# Side-chain changes in a minibinder against UPF0225 protein NCTC10699_02324

The target was UPF0225 protein NCTC10699_02324, from Pseudomonadota.

Target sequence: MSRITLKSTTLCPCQSGLHYGECCGQYHQQTHVPSAEALMRSRYCAFILHDIDYIIRTTAPAQQHLLDAQALSDWAQSTQWIGLEIVQNQTALSPKTAPIQHSRVAFNAFFMQQNQRQVHHENSLFVQIDGVWYFVDPTVPLPSNKQPCLCGSGKKFKHCCGGFLT

Starting binder sequence: DDDDEIKDILKRLEFLEKNQDEISFSFGYAHYVLYKKIKKYYKKSSKKTKKKILKLAEKVFKKQFNFLYKKIKKILNQ

In silico complex, binder last:
Amino acid sequence: MSRITLKSTTLCPCQSGLHYGECCGQYHQQTHVPSAEALMRSRYCAFILHDIDYIIRTTAPAQQHLLDAQALSDWAQSTQWIGLEIVQNQTALSPKTAPIQHSRVAFNAFFMQQNQRQVHHENSLFVQIDGVWYFVDPTVPLPSNKQPCLCGSGKKFKHCCGGFLT
Amino acid sequence: DDDDEIKDILKRLEFLEKNQDEISFSFGYAHYVLYKKIKKYYKKSSKKTKKKILKLAEKVFKKQFNFLYKKIKKILNQ
């Protein structure tokens, strides 16, 4: 399905107060995003814009083939997201010298259903792999606890991403 | 006794019920995918299992995505 196009001068749908081109729009053209919060905001905008390719490519590489692109597209088209509110940002769950970093961003996303405002709360897990942030999807098949982690670190899953998901 | 897809639905529902306030679900994508799996496979489940699915679905969907819960309830109560 076609991505919706926004002018760079439109206020960013993520409600940062910045224009799209200077906010999430810059990240939609590249893979390197400076923080987990910036990635979360840019993925929220991607859902609004029906940019399913962005949603997939910003998910942990080992999980990308497990995502259903048509289901993502259908879901994005069926939901009217109308606001975003950051609740908490937790940026460091690992030593700063580690090649793999984890972060959580808690937020409320607001949507309309039957002319009523609804709230959806998430506490999203993100992993930084070789300087690039990715969303970790806990609802697609995960490695077993003793198998290598989905992040590619070589650590066992239960001692890496798995520790934040169970 | 349950079909592999029914076992997967139960596993996903139990995971979400336990964890949904603590972890990420990509703006409800996980809820939507689970709803689609229930819709596709519910006929393979026993009456007892359908009741279990409905009980878990209430805990998982009613708070955040009540419109999906209503659809699941209609499907499972026929």

All structures and effects on binding described here were computed, not measured.

## Edges of the interface and helix 2

Trial 1 changed N to P at position 66 of the starting binder, the initial template, and predicted binding was essentially unchanged. N66, at the start of helix 4, had no stable contact with the target, whereas proline rested against target Q118. The added contact brought no clear benefit, and the change was not kept.

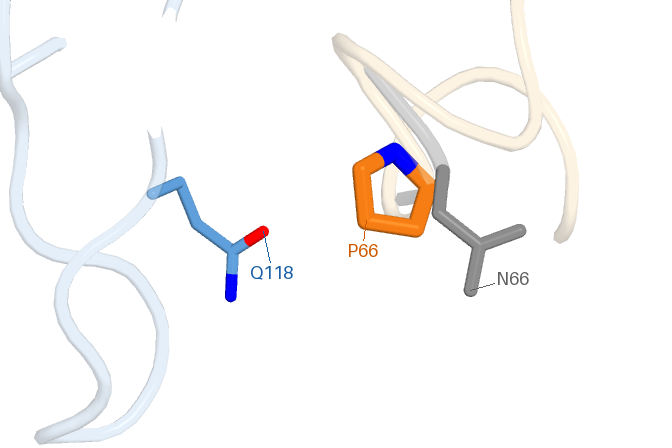
N to P at position 66 beside target Q118, with the old side chain in gray, the new one in orange and the target in blue. Throughout, dashed lines are the polar contacts of just the one model drawn; a bond that most other predictions lack is treated as absent in the text.

In trial 2, Y to M at position 32 underperformed the template in silico. From helix 2, Y32 lay against A71, D74 and W75 of a target helix, but methionine retained only W75. A broad aromatic ring probably covered this surface better than a slender, flexible chain.

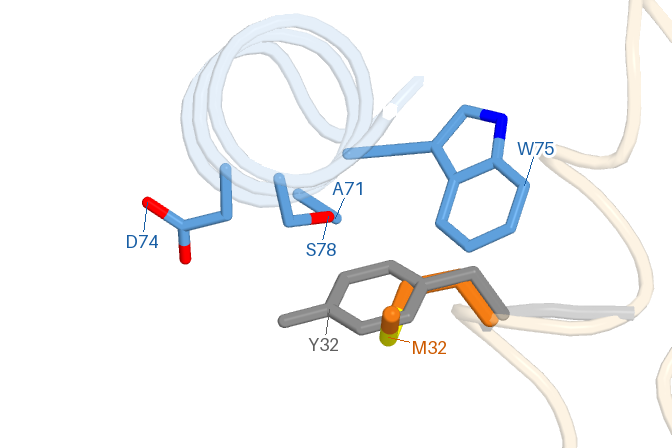
Y to M at position 32, with target A71, D74, W75 and S78.

Trial 3, E to H at position 22, was predicted to be tolerated, without gain. E22, in the loop after helix 1, hydrogen-bonded through its backbone to target R104, while histidine only grazed target R104 and N123. That bond seemed dispensable, and the template stayed as it was.

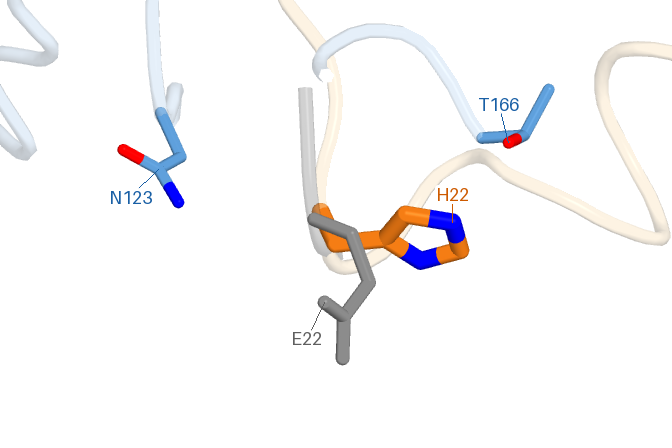
E to H at position 22, with target N123 and T166.

Trial 4 combined Y to E at position 29 with K to E at position 36, and predicted binding was greatly reduced. Y29 had nestled against target L67, A71 and L72 and hydrogen-bonded to the D68 backbone, while K36 had lightly brushed target D68, A71 and D74. The variant could not be placed reliably on the target. Lost hydrophobic contact and repulsion from the target's aspartates were plausible causes, but neither change was tested alone.

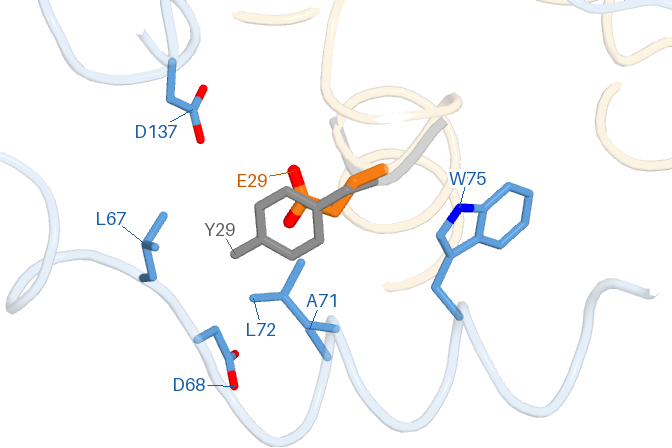
Y to E at position 29, with target L67, D68, A71, L72 and W75.

## The contact loops

With S to K at position 26 and Q to V at position 64, the trial 5 design was expected to be a much weaker binder. S26 had hydrogen-bonded to target R43 and, through its backbone, to target E122, while touching F135. Q64, at the end of binder helix 3, had bonded to target H120 and the H121 backbone. No dependable binding arrangement emerged. Lysine may have been too large and too positive beside R43, and valine lacked a polar side chain, but their effects could not be separated.

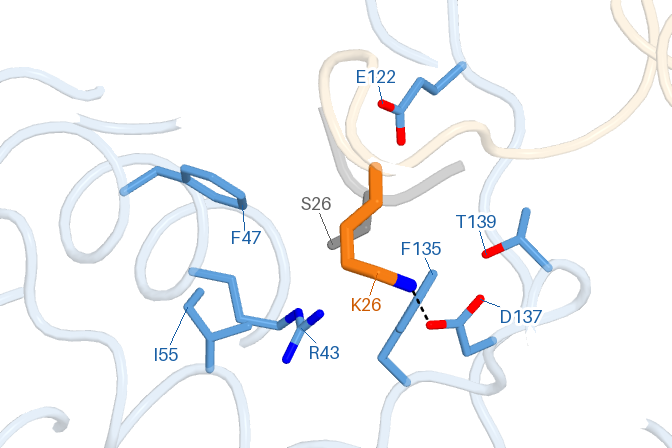
S to K at position 26, with target R43, F47, E122 and F135.

Trial 6 changed I to K at position 23 and left predicted binding about level. I23 had contacted target P138. Lysine instead lay along target L165 and T166 and hydrogen-bonded to the F164 and L165 backbones, while binder S24 gained contacts with target L125 and P138. The new positive charge also approached target R104, which may have offset these gains. The change was not carried forward.

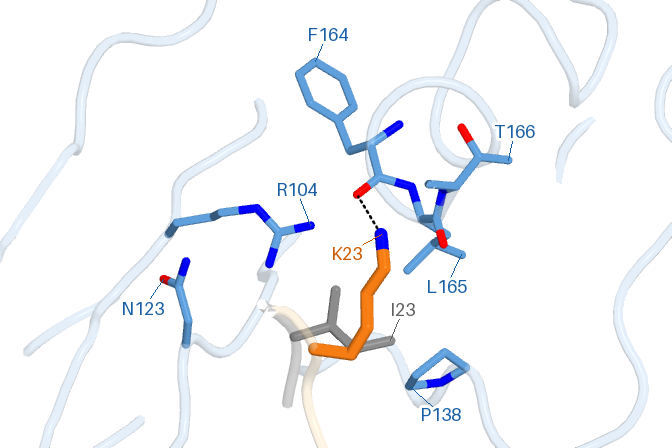
I to K at position 23, with target R104, P138, F164, L165 and T166.

After F to T at position 65 in trial 7, the design was predicted to bind far more weakly. F65 had sat against the rings of target W75, F111 and H120, whereas threonine made no lasting contact. Binder F15, E22 and S24 also lost contacts, suggesting that this aromatic side chain helped to seat distant parts of the interface.

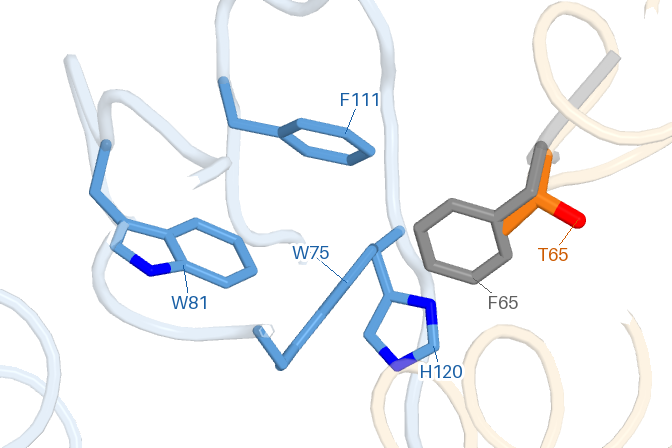
F to T at position 65, with target W75, W81, F111 and H120.

## The rim near target A71 and the strand at target H120

In trial 8, K to L at position 36 outperformed the template in silico and was carried forward. Lysine had skimmed target D68, A71 and D74, and leucine skimmed only A71, so direct contacts explained little. Elsewhere, binder E22 gained a hydrogen bond to target N123, and binder S24 gained one to the target L125 backbone along with contact with P138. Leucine, a good helix former, may have acted indirectly by steadying helix 2.

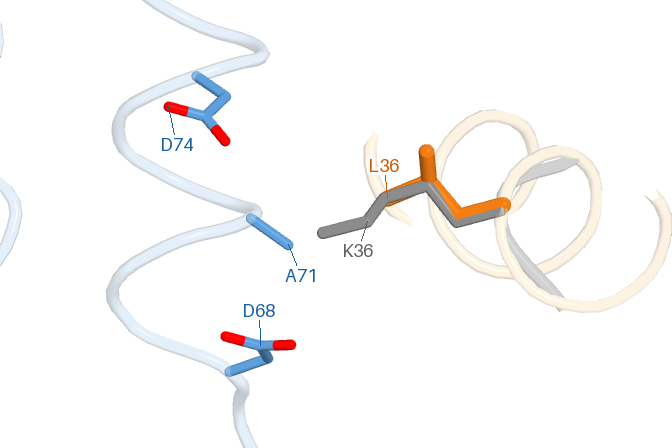
K to L at position 36, with target D68, A71 and D74.

Trial 9 paired Q to K at position 64 with F to Y at position 65, a combination predicted to be damaging. Lysine lost the glutamine's hydrogen bonds to target H120 and H121 and made only glancing contacts. Tyrosine stayed against target W75 and F111 and hydrogen-bonded to H120. Binder F25 gained contact with target T139, but binder E22 lost its hydrogen bonds and S24 left target P138. The decline could not be assigned to either change alone.

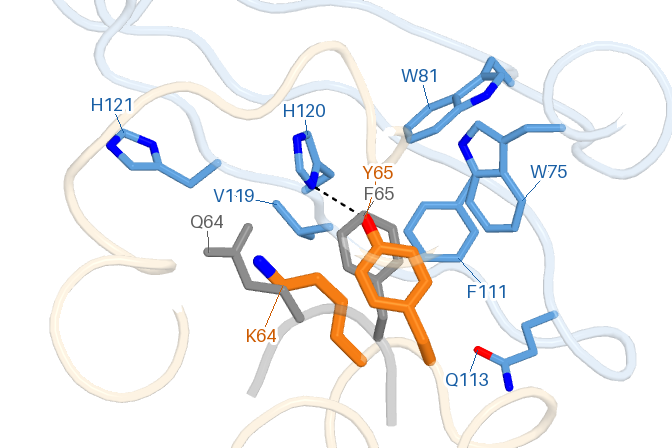
Q to K at position 64 and F to Y at position 65, with target W75, F111, H120 and H121.

Trial 10 introduced E to D at position 22 and Q to R at position 64. Predicted binding improved, and both entered the template. D22 kept the backbone bond to target R104 but lost the bond to N123. R64 kept the bond to the target H121 backbone but lost that to H120. These contacts did not explain the gain, and neither change could be credited separately.

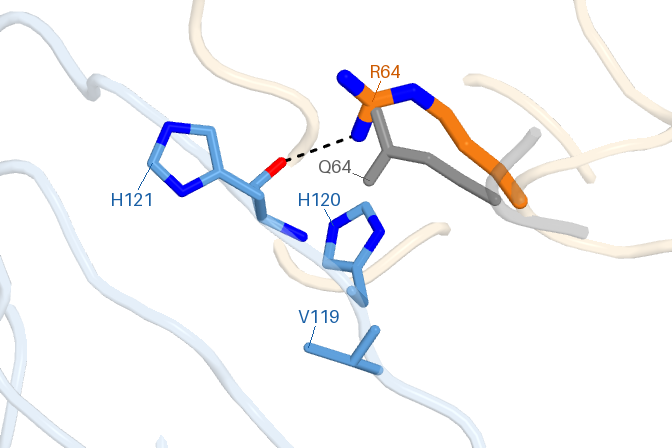
Q to R at position 64, with target V119, H120 and H121.

## Helix 2 and the loop preceding it

Trial 11, Y to R at position 32, underperformed severely in silico. Tyrosine had covered target A71, D74 and W75, and with arginine the binder's placement became uncertain. Although arginine could in principle have paired with D74, this result and the methionine trial both suggested a preference for the ring.

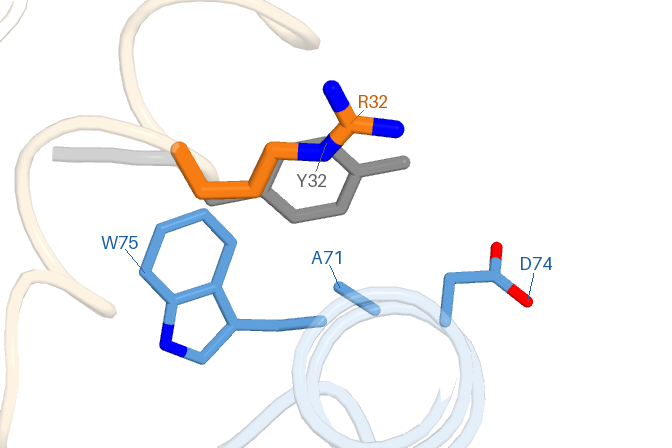
Y to R at position 32, with target A71, D74 and W75.

With S to G at position 24, the trial 12 design was predicted to bind more tightly and became the template. Serine had contacted target S124, F135 and P138 and hydrogen-bonded to the L125 and V136 backbones. Glycine gave these up and restored a backbone-to-backbone bond with target N123 that the starting design had made. Its small size and conformational freedom may have let the loop settle along the target strand with less strain.

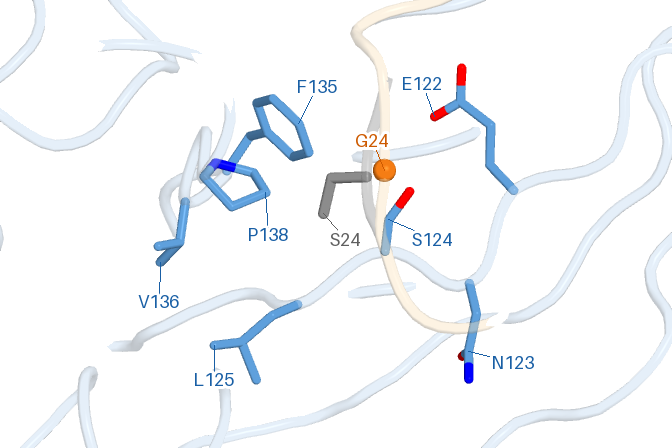
S to G at position 24, with target N123, S124, L125, F135, V136 and P138.

In trial 13, F to Y at position 27 was predicted to be highly damaging. F27 had occupied a pocket formed by target R43, Y44, F47, W81, F107 and A109, with its backbone bonded to W75 and E122. Tyrosine made only faint contact with E122, and binder I23 and F25 lost contacts with the target strand. The largely aromatic pocket probably had no room or polar partner for the added hydroxyl.

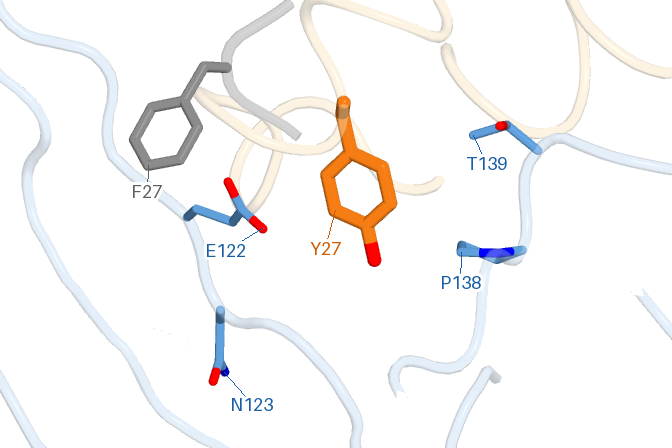
F to Y at position 27 in superimposed binders, with target E122, N123, P138 and T139.

Trial 14 changed L to S at position 36, and predicted binding was sharply reduced. A light touch on target A71 gave way to one on D68, and the binder shifted. Its Y32, R64 and F67 gained contacts with target S78, H120 and Q114, respectively, while its R12, F15 and D22 lost those with target T139, P138 and R104. Serine favors helices less than leucine or lysine does, so it may have unsettled helix 2.

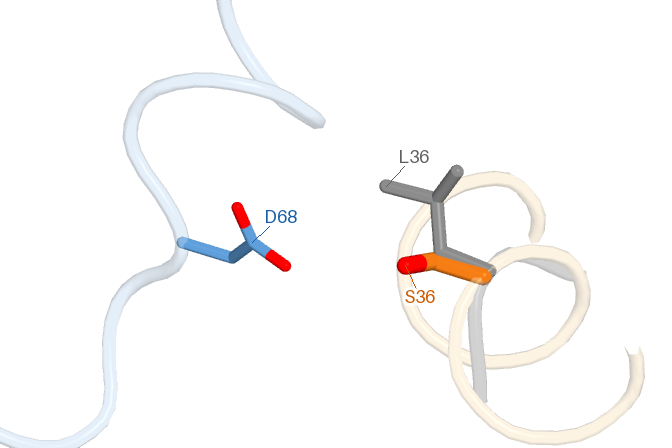
L to S at position 36 in superimposed binders, with target D68.

Trial 15 combined Y to I at position 29 with L to Y at position 36, giving what was expected to be a far weaker binder. Y29 had engaged target L67, D68, A71 and L72, and L36 had just reached A71, but the variant had no trustworthy placement. Isoleucine could not supply the tyrosine's side-chain hydrogen bond, although added bulk at position 36 may also have contributed.

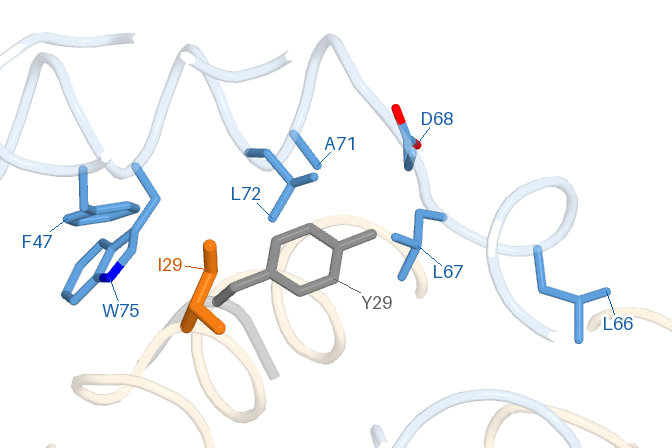
Y to I at position 29, with target L66, L67, D68, A71 and L72.

## The interface as a whole

The best design came from trial 12 and carried E to D at position 22, S to G at position 24, K to L at position 36 and Q to R at position 64. It far outperformed the starting binder in silico, and its interface was modelled with confidence.

Final binder sequence: DDDDEIKDILKRLEFLEKNQDDIGFSFGYAHYVLYLKIKKYYKKSSKKTKKKILKLAEKVFKKRFNFLYKKIKKILNQ

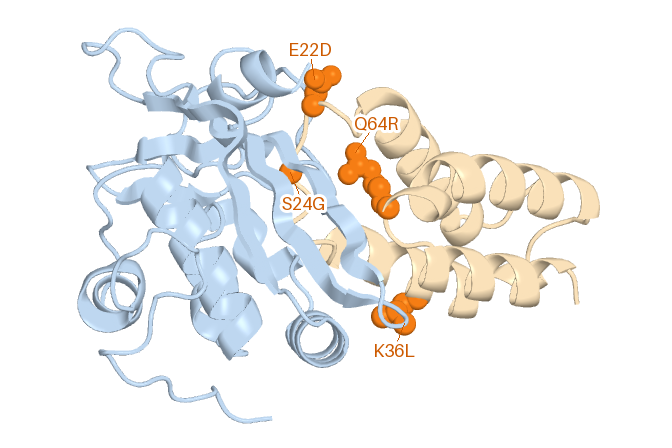
The final complex, with the target in pale blue, the binder in pale orange and the side chains that differ from the start as orange spheres.

The predictions favored an interface carried by aromatic binder residues: phenylalanine at 27 in the target's aromatic pocket, tyrosine at 32 across target A71, D74 and W75, and phenylalanine at 65 against target W75, F111 and H120. Binder F67 and L68, which were never varied, added hydrophobic contact with target W75. Tyrosine at 29 and a small polar serine at 26 also appeared worth keeping, although they were altered only in paired changes.

Around this core, the predictions favored glycine at 24 beside the target strand, leucine at 36, and aspartate at 22 together with arginine at 64. Positions 23 and 66 accepted the replacements tried, but their new contacts brought no predicted advantage. The predictions argued against a hydroxyl on the ring at 27, flexible or charged replacements at 32, and small polar side chains at 36 or 65.